# Substitutions at the interface of a nanobody and a Streptomyces ATP-binding protein

Target, a Streptomyces ATP-binding protein (possibly a single domain of it): MAHGPRAPREARRIARGVLEEAWRVGGETVDAMLLVVSELVTNAVEHARPHLSLRLHREHADRRIWISLTDGGPAAREGAWTASCAADEHGRGMAVIAALSAAHGTSTHPDGRATHWACLRTPA

Starting nanobody: QVQLQESGGGLVQAGGSLRLSCAASGTSFRIYSAGWYRQAPGKERELVASITGGGSTKYADSVKGRFTISRDNAKNTVYLQMNSLKPEDTAVYYCAVTLVSILDPNTYELYWGQGTQVTVSS

A model of the two together, with the target as the first chain:
């Protein structure tokens, strides 16, 4: 994905295609998942190195969908952004993700990349 | 890891044609759906053409009848055929693809290309 201010909008459009067309996920559930996509991509655009990739995974029973974003790891400017101040900004984005997901987390890779993920329930 | 390889851009005279290609490499995935976007200097990025997993296509009004999106599943490649090019088609063109895992059809990955310049001279 081109790392720029349009990335969340493009990611939502493409993710909607998978959710609605491939998986037939409905209404409010799609909107919640797209909000999570938007928050994950926005955080990466603002705070991480390129490049971005987005993975969507549906569990076999069709009751859970995993959304994960892999980026290039923390941007060099994280030092200019004080380590103690991020809670309000990251907390709002993480609060949205936490409110909408059953679980979420972050993994780091040996090459410096990071993966940020959320799991959301689908209705029975 | 999947890599996208974009090609086919360049300089062309008005009225000419170009074919953009976007090939996905990295063996366990096939293209499910795709789109081409463009961004001209000072303008917002816009969707130019898309093809769904089912094969339905959609085009921006400004390119209907002139541009054709297509997919070659055997080559894991999506194309944008651009005919009757105009100076206002000058932009950086980006492909975006949704890949589905061959081994796990419940896994999709979204990737974006880095862009290729198309310049249409008057």
């Amino acid at each position: 994905m081109a790392h720029g201010p349009r990335a969340p909008r493009e990611a939502r459009r493409i993710a909607r295609g998978v959710l609605e067309e491939a998986w037939r996920v409905g209404g409010e559930t799609v909107d919640a998942m797209l909000l999570v996509v938007s928050e994950l991509v926005t955080n990466a655009v603002e705070h991480a190195r390129p490049h971005l990739s987005l993975r969507l995974h549906r569990e076999h029973a069709d009751r859970r969908i995993w959304i994960s974003l892999t980026d290039g790891g923390p941007a060099a400017r994280e030092g200019a952004w004080t380590a103690s101040c991020a809670a309000d900004e990251h907390g709002r984005g993480m609060a949205v993700i936490a409110a909408l997901s059953a679980a979420h987390g972050t993994s780091t890779h040996p090459d410096g990349r990071a993966t940020h993920w959320a799991c959301l329930r689908t209705p029975a | 890891q999947v890599q996208l390889q974009e090609s086919g851009g360049g300089l062309v005279q008005a009225g000419g044609s170009l074919r953009l290609s976007c090939a996905a490499s990295g063996t366990s995935f096939r293209i499910y759906s795709a789109g081409w976007y463009r961004q001209a200097p000072g303008k917002e990025r816009e969707l130019v053409a898309s093809i769904t997993g089912g094969g339905s296509t959609k085009y921006a009004d400004s390119v209907k009848g002139r541009f054709t999106i297509s997919r070659d599943n055997a080559k894991n490649t999506v194309y944008l055929q651009m005919n009757s090019l105009k100076p206002e088609d000058t932009a950086v063109y980006y492909c975006a693809v949704t890949l589905v895992s061959i081994l796990d059809p419940n896994t999709y990955e979204l990737y974006w290309g880095q862009g290729t310049q198309v310049t249409v001279s008057s």

The site combines a helical surface of the target, including Glu10, Ile14, Val18, Ala22 and Trp23, with a strand running from Ser53 to Arg58. The nanobody's third binding loop, CDR3, lies along this strand, and its residues 106, 108 and 110 make backbone hydrogen bonds with target Arg58, Leu56 and Leu54. Numbering is sequential along each chain and follows no antibody scheme.

All structures and binding effects here are computed, and would take experiments to confirm. Every substitution is in the nanobody, and each design is compared with the template, the best sequence up to that point.

## CDR3 along the target strand

Changing Asp104 to Gln and Asn106 to Tyr is predicted to be strongly deleterious. Both original residues hydrogen bond with target His57, and Asn106 also bonds with Arg58. Gln104 only grazes His57, while Tyr106 keeps just the packing and backbone pairing with Arg58. The lost polar contacts are a plausible cause, though the two effects cannot be separated.

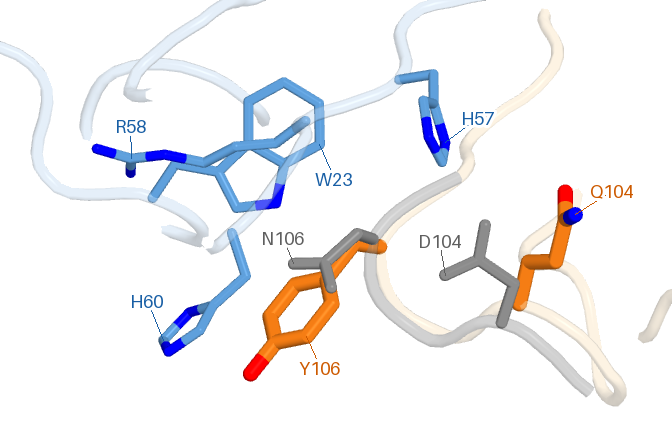
Asn106 to Tyr and Asp104 to Gln near target His57 and Arg58, with old side chains in gray, new ones in orange and target residues in blue. Throughout, dashed lines are the polar contacts of just the one model drawn; the discussion ignores those that don't recur across predictions.

Predicted affinity also decreases sharply with Tyr32 to Glu, in CDR1, and Tyr108 to Val. Both tyrosines rest on target Ala22, and neither replacement does. Val108 still meets Val18 and Trp23, but probably covers this nonpolar patch less fully than a ring.

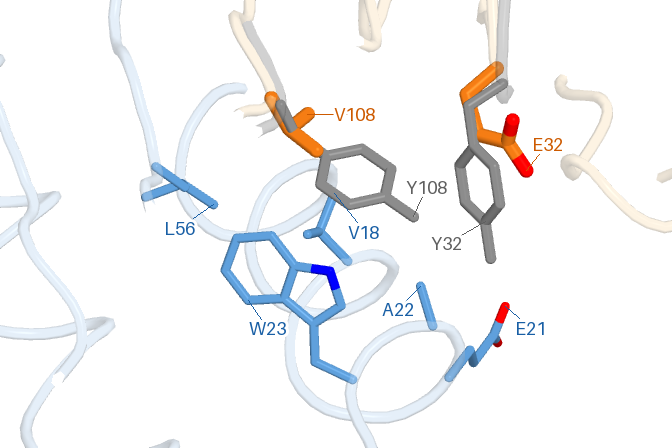
Tyr108 to Val and Tyr32 to Glu beside target Val18, Glu21, Ala22 and Trp23.

On its own, Tyr108 to Glu is expected to hurt badly. No reliable binding arrangement emerges, so the new contacts are unknown. A carboxylate is costly to remove from water, and the surface formed by target Val18, Ala22 and Trp23 presumably offers little compensation.

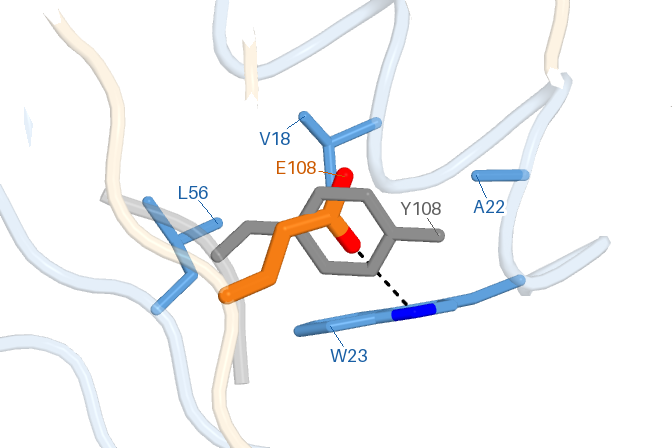
Tyr108 to Glu at target Val18, Ala22, Trp23 and Leu56.

The design with Thr107 to Leu and Leu110 to Phe is predicted to be neutral. Leu107 exchanges a hydrogen bond to target His57 for packing against it. Phe110 retains target Ile14 and Leu54 and reaches Ala15, Val18 and Leu56 as well. There appears to be room for a ring, but the broader contact brings this pair no net gain.

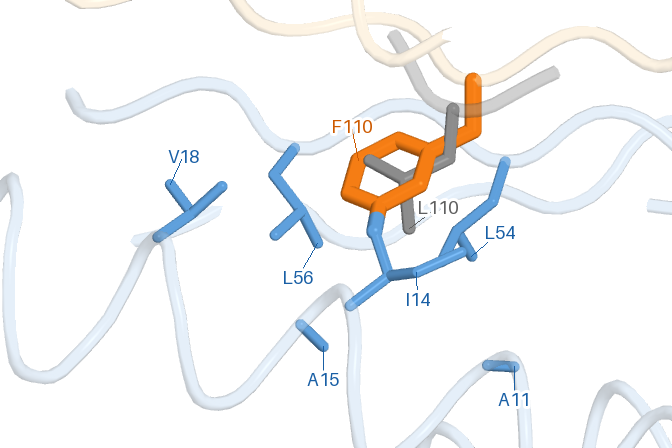
Leu110 to Phe among target Ile14, Ala15, Val18, Leu54 and Leu56.

Tyr111 to Gln leaves predicted affinity essentially unchanged. The tyrosine lies against target Ser53, whereas glutamine only brushes Ser53 and Leu52, suggesting that this contact contributes little.

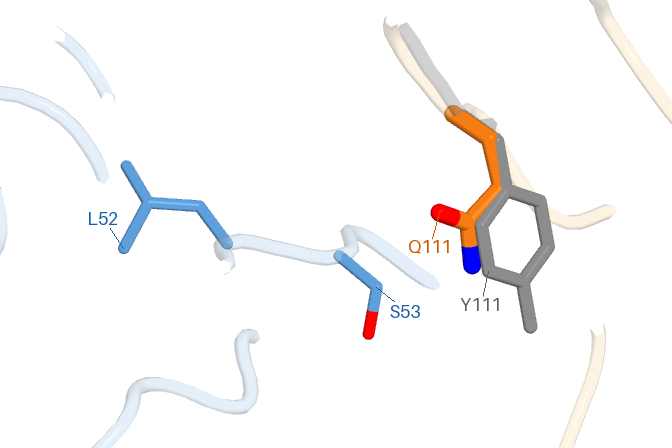
Tyr111 to Gln next to target Leu52 and Ser53.

Asn106 to Pro, combined with Glu109 to Asp, is predicted to be deleterious. The shorter Asp109 preserves the salt bridge to target Arg55. Proline, which has no backbone NH to donate, loses all of the asparagine's hydrogen bonds to His57 and Arg58. That makes it the likelier cause, and new contacts from the neighbouring loop residues to target His60 do not appear to compensate.

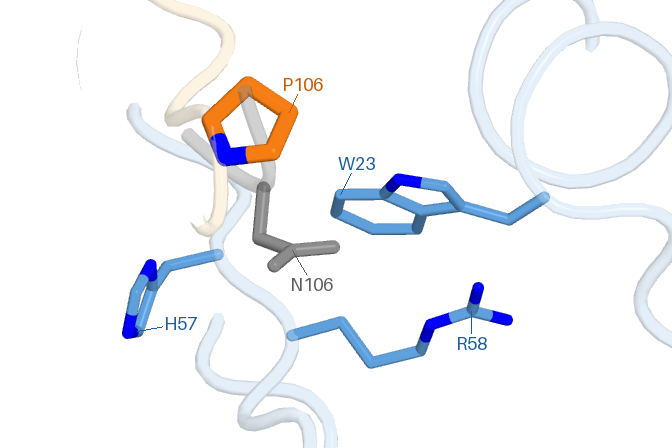
Asn106 to Pro near target Trp23, His57 and Arg58.

## CDR1 and the face of the target helix

With Ile31 to Leu in CDR1, predicted affinity increases. Neither side chain makes lasting contact with the target. Elsewhere, nanobody Tyr37 gains a hydrogen bond to target Arg13 while several framework contacts disappear, so the contacts give no clear explanation. This design becomes the template.

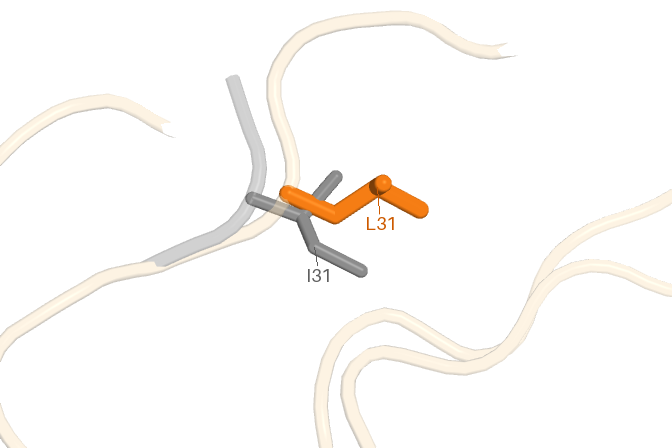
Ile31 to Leu, with no target residue close enough to be drawn.

Introducing Thr98 to Trp and Pro105 to Trp in CDR3 is expected to hurt severely. In the template, Thr98 sits against target Ile14 and Pro105 lightly touches Trp23. The variant cannot be placed on the target with confidence. Two large indoles may crowd the interface, or losing proline may change the loop's shape.

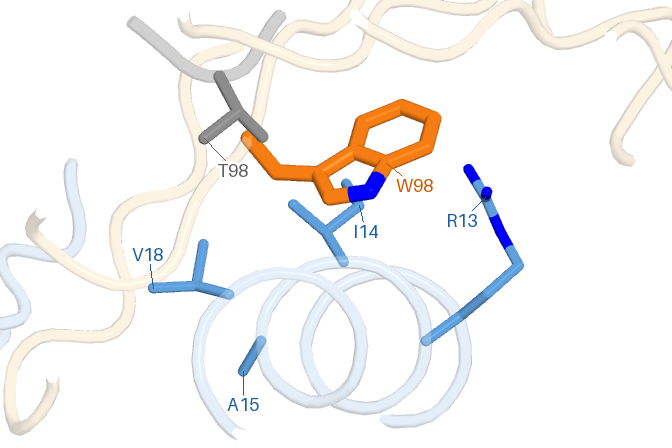
Thr98 to Trp, laid onto the template's pose, beside target Arg13, Ile14, Ala15 and Val18.

Together, Thr107 to Ile and Tyr108 to Phe are predicted to be beneficial. Ile107 packs against target Arg55 and His57, giving up threonine's hydrogen bond. Phe108 keeps the contacts with Val18, Ala22 and Trp23 and the backbone bond to Leu56. Isoleucine favors an extended backbone, and a ring without a hydroxyl may suit the nonpolar patch better, but neither can be credited alone. Both join Leu31 in the template.

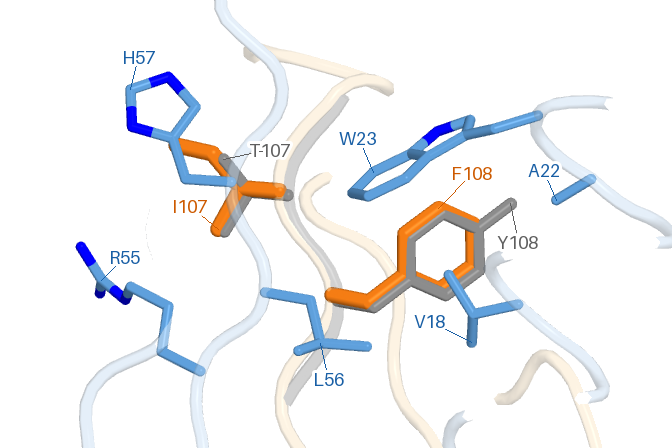
Tyr108 to Phe and Thr107 to Ile against target Val18, Ala22, Trp23, Arg55 and His57.

## The contact with target Arg58

Predicted affinity decreases when Phe29 to Tyr, in CDR1, accompanies Asn106 to Arg. Either ring at position 29 makes only marginal contact with target Arg55. Arg106 maintains the backbone pairing and reaches target His60, but loses asparagine's additional hydrogen bond to Arg58. It also places a positive charge beside that arginine, which may add to the cost.

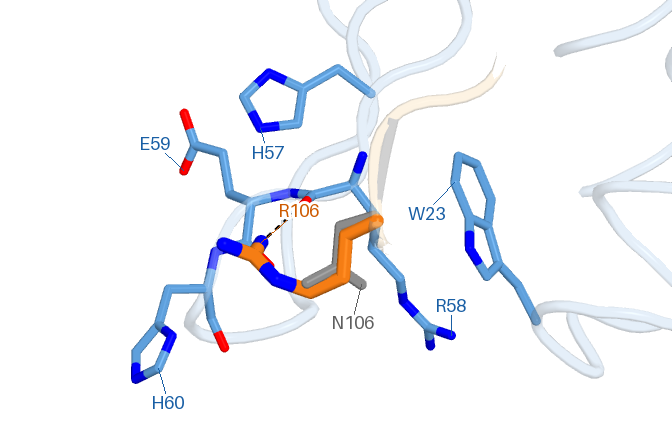
Asn106 to Arg near target His57, Arg58, Glu59 and His60.

The single substitution Asn106 to Thr is likewise predicted to be deleterious. Packing and backbone pairing with target Arg58 persist, but the additional hydrogen bond now goes to that residue's backbone. Since every replacement at 106 belongs to a poorer design, the reach and geometry of the asparagine amide seem to matter more than polarity alone.

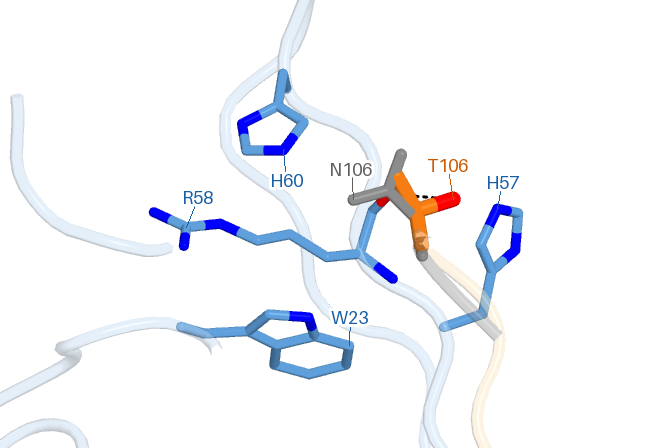
Asn106 to Thr beside target His57 and Arg58.

## The groove between helix and strand, and its surroundings

Thr52 to Asp, in CDR2, with Leu110 to Tyr is expected to hurt. Threonine scarcely meets target Glu21, and aspartate brings a like charge close to it. Tyr110 keeps leucine's contacts with target Ile14 and Leu54 but carries a hydroxyl into nonpolar surroundings. Either could account for the loss.

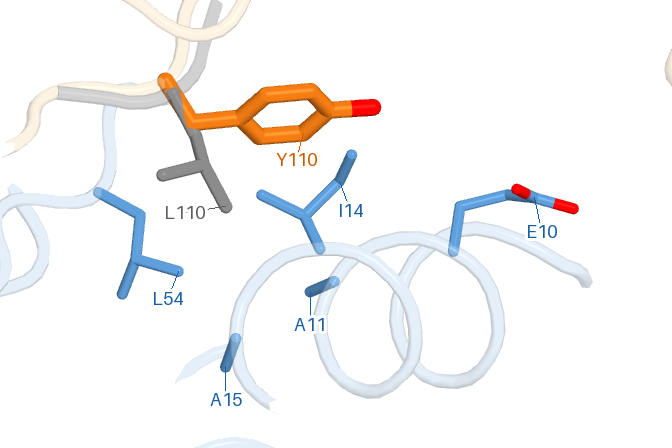
Leu110 to Tyr near target Glu10, Ala11, Ile14 and Leu54.

Leu110 to Ile, made alone, is expected to help. The side chain still touches target Ile14 and Leu54, the backbone bond is intact, and nanobody Trp112 now packs against Leu54 too. Branching at the beta carbon may steady the strand conformation or let the neighbouring tryptophan fit more closely. Ile110 is carried into the template.

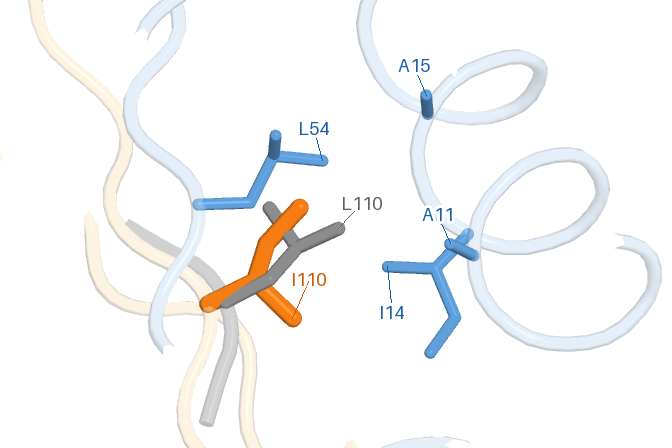
Leu110 to Ile among target Ala11, Ile14, Ala15 and Leu54.

For Thr52 to Lys, the predicted effect is neutral. Lysine turns a glancing contact with target Glu21 into packing and a salt bridge. Such a pair at the rim of an interface competes with water and restrains a flexible side chain, which may cancel the attraction. The template keeps Thr52.

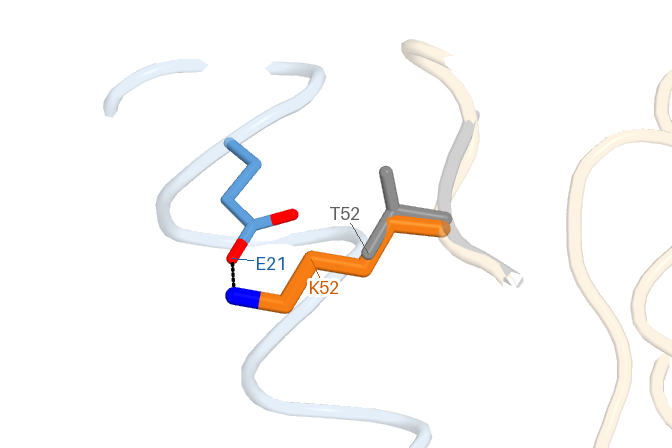
Thr52 to Lys opposite target Glu21.

A large decrease in predicted affinity follows Ile110 to Arg. Arginine keeps the backbone bond to target Leu54 but no longer packs against it, and the nanobody shifts on the target. Nanobody Arg45 loses its salt bridge to target Glu10, and Trp112 leaves Ile14. The hydrophobic groove apparently accommodates a charge poorly.

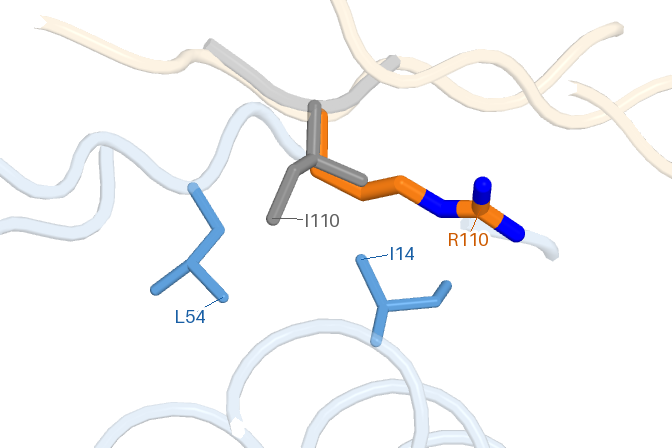
Ile110 to Arg beside target Ile14 and Leu54.

Tyr32 to Leu is predicted to be deleterious. In this template the tyrosine only skims target Glu21 and Ala22, and leucine makes no persistent contact. Nanobody Trp112 also loses target Ile14. So light a direct contact hardly explains the result, and the ring may instead help to position nearby residues.

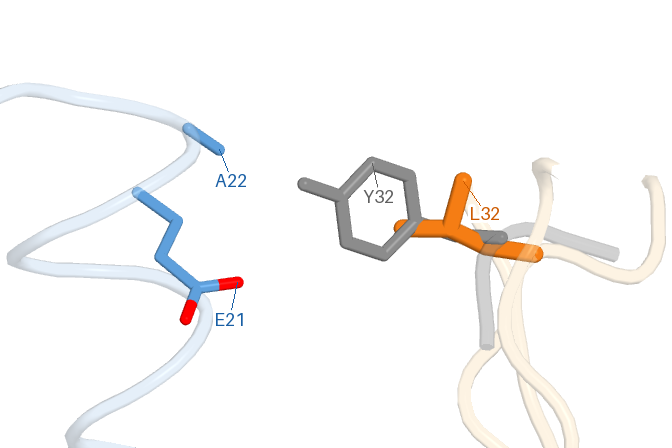
Tyr32 to Leu near target Glu21 and Ala22.

Pairing Thr98 to Met with the reversion Ile110 to Leu produces no appreciable change in predicted affinity. Methionine packs against target Ile14 and Val18, which threonine only approaches in this template. Leu110 adds target Ala11, but nanobody Trp112 trades Ile14 and Leu54 for target Leu52. A gain from methionine may offset the loss of isoleucine, although Met98 is not tested alone.

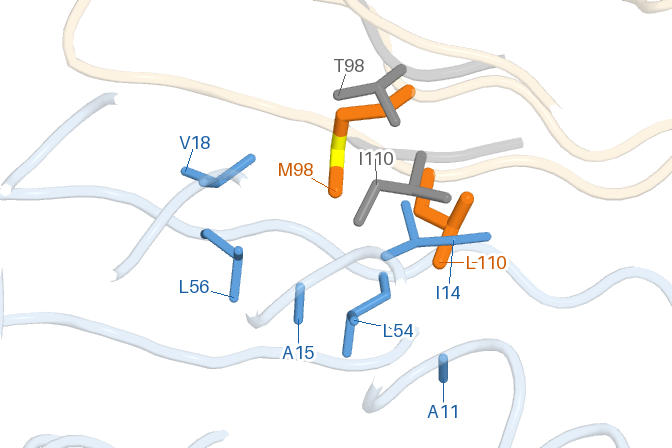
Ile110 to Leu and Thr98 to Met around target Ala11, Ile14, Val18 and Leu54.

## What the target asks of a binder

The best design carries Ile31 to Leu, Thr107 to Ile, Tyr108 to Phe and Leu110 to Ile. Its interface is modelled with confidence, and its predicted affinity is much higher than that of the starting nanobody.

Final nanobody: QVQLQESGGGLVQAGGSLRLSCAASGTSFRLYSAGWYRQAPGKERELVASITGGGSTKYADSVKGRFTISRDNAKNTVYLQMNSLKPEDTAVYYCAVTLVSILDPNIFEIYWGQGTQVTVSS

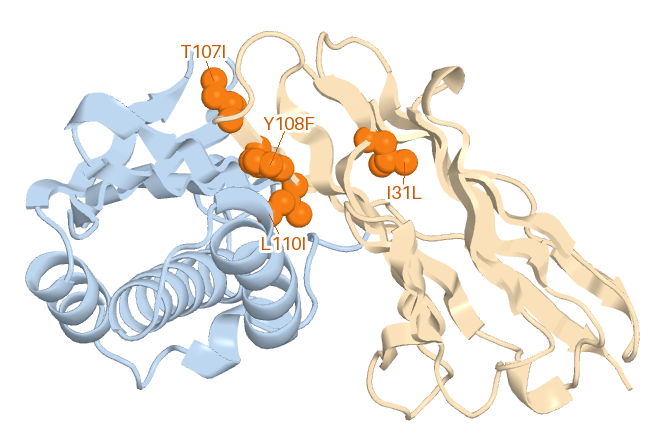
The final complex, with the target in pale blue, the nanobody in pale orange and side chains that differ from the start as orange spheres.

The predictions favor a CDR3 that pairs with the target strand through positions 106, 108 and 110. They call for asparagine at 106 to bond with target Arg58, an aromatic ring at 108 over Val18, Ala22 and Trp23, and a hydrophobic residue at 110, preferably isoleucine, against Ile14 and Leu54. Isoleucine at 107 accompanies phenylalanine at 108 in the best combination. Leucine at 31 and tyrosine at 32 are also favored despite little direct contact, while position 111 tolerates glutamine.

The salt bridges from nanobody Glu109 to target Arg55 and from Arg45 to target Glu10, and the packing of Trp112, remain in the final model, but none is tested in isolation. The predictions argue against glutamate at 108, arginine at 110, replacing Asn106, and placing tryptophans at both 98 and 105. They give no reason to add a salt bridge to target Glu21.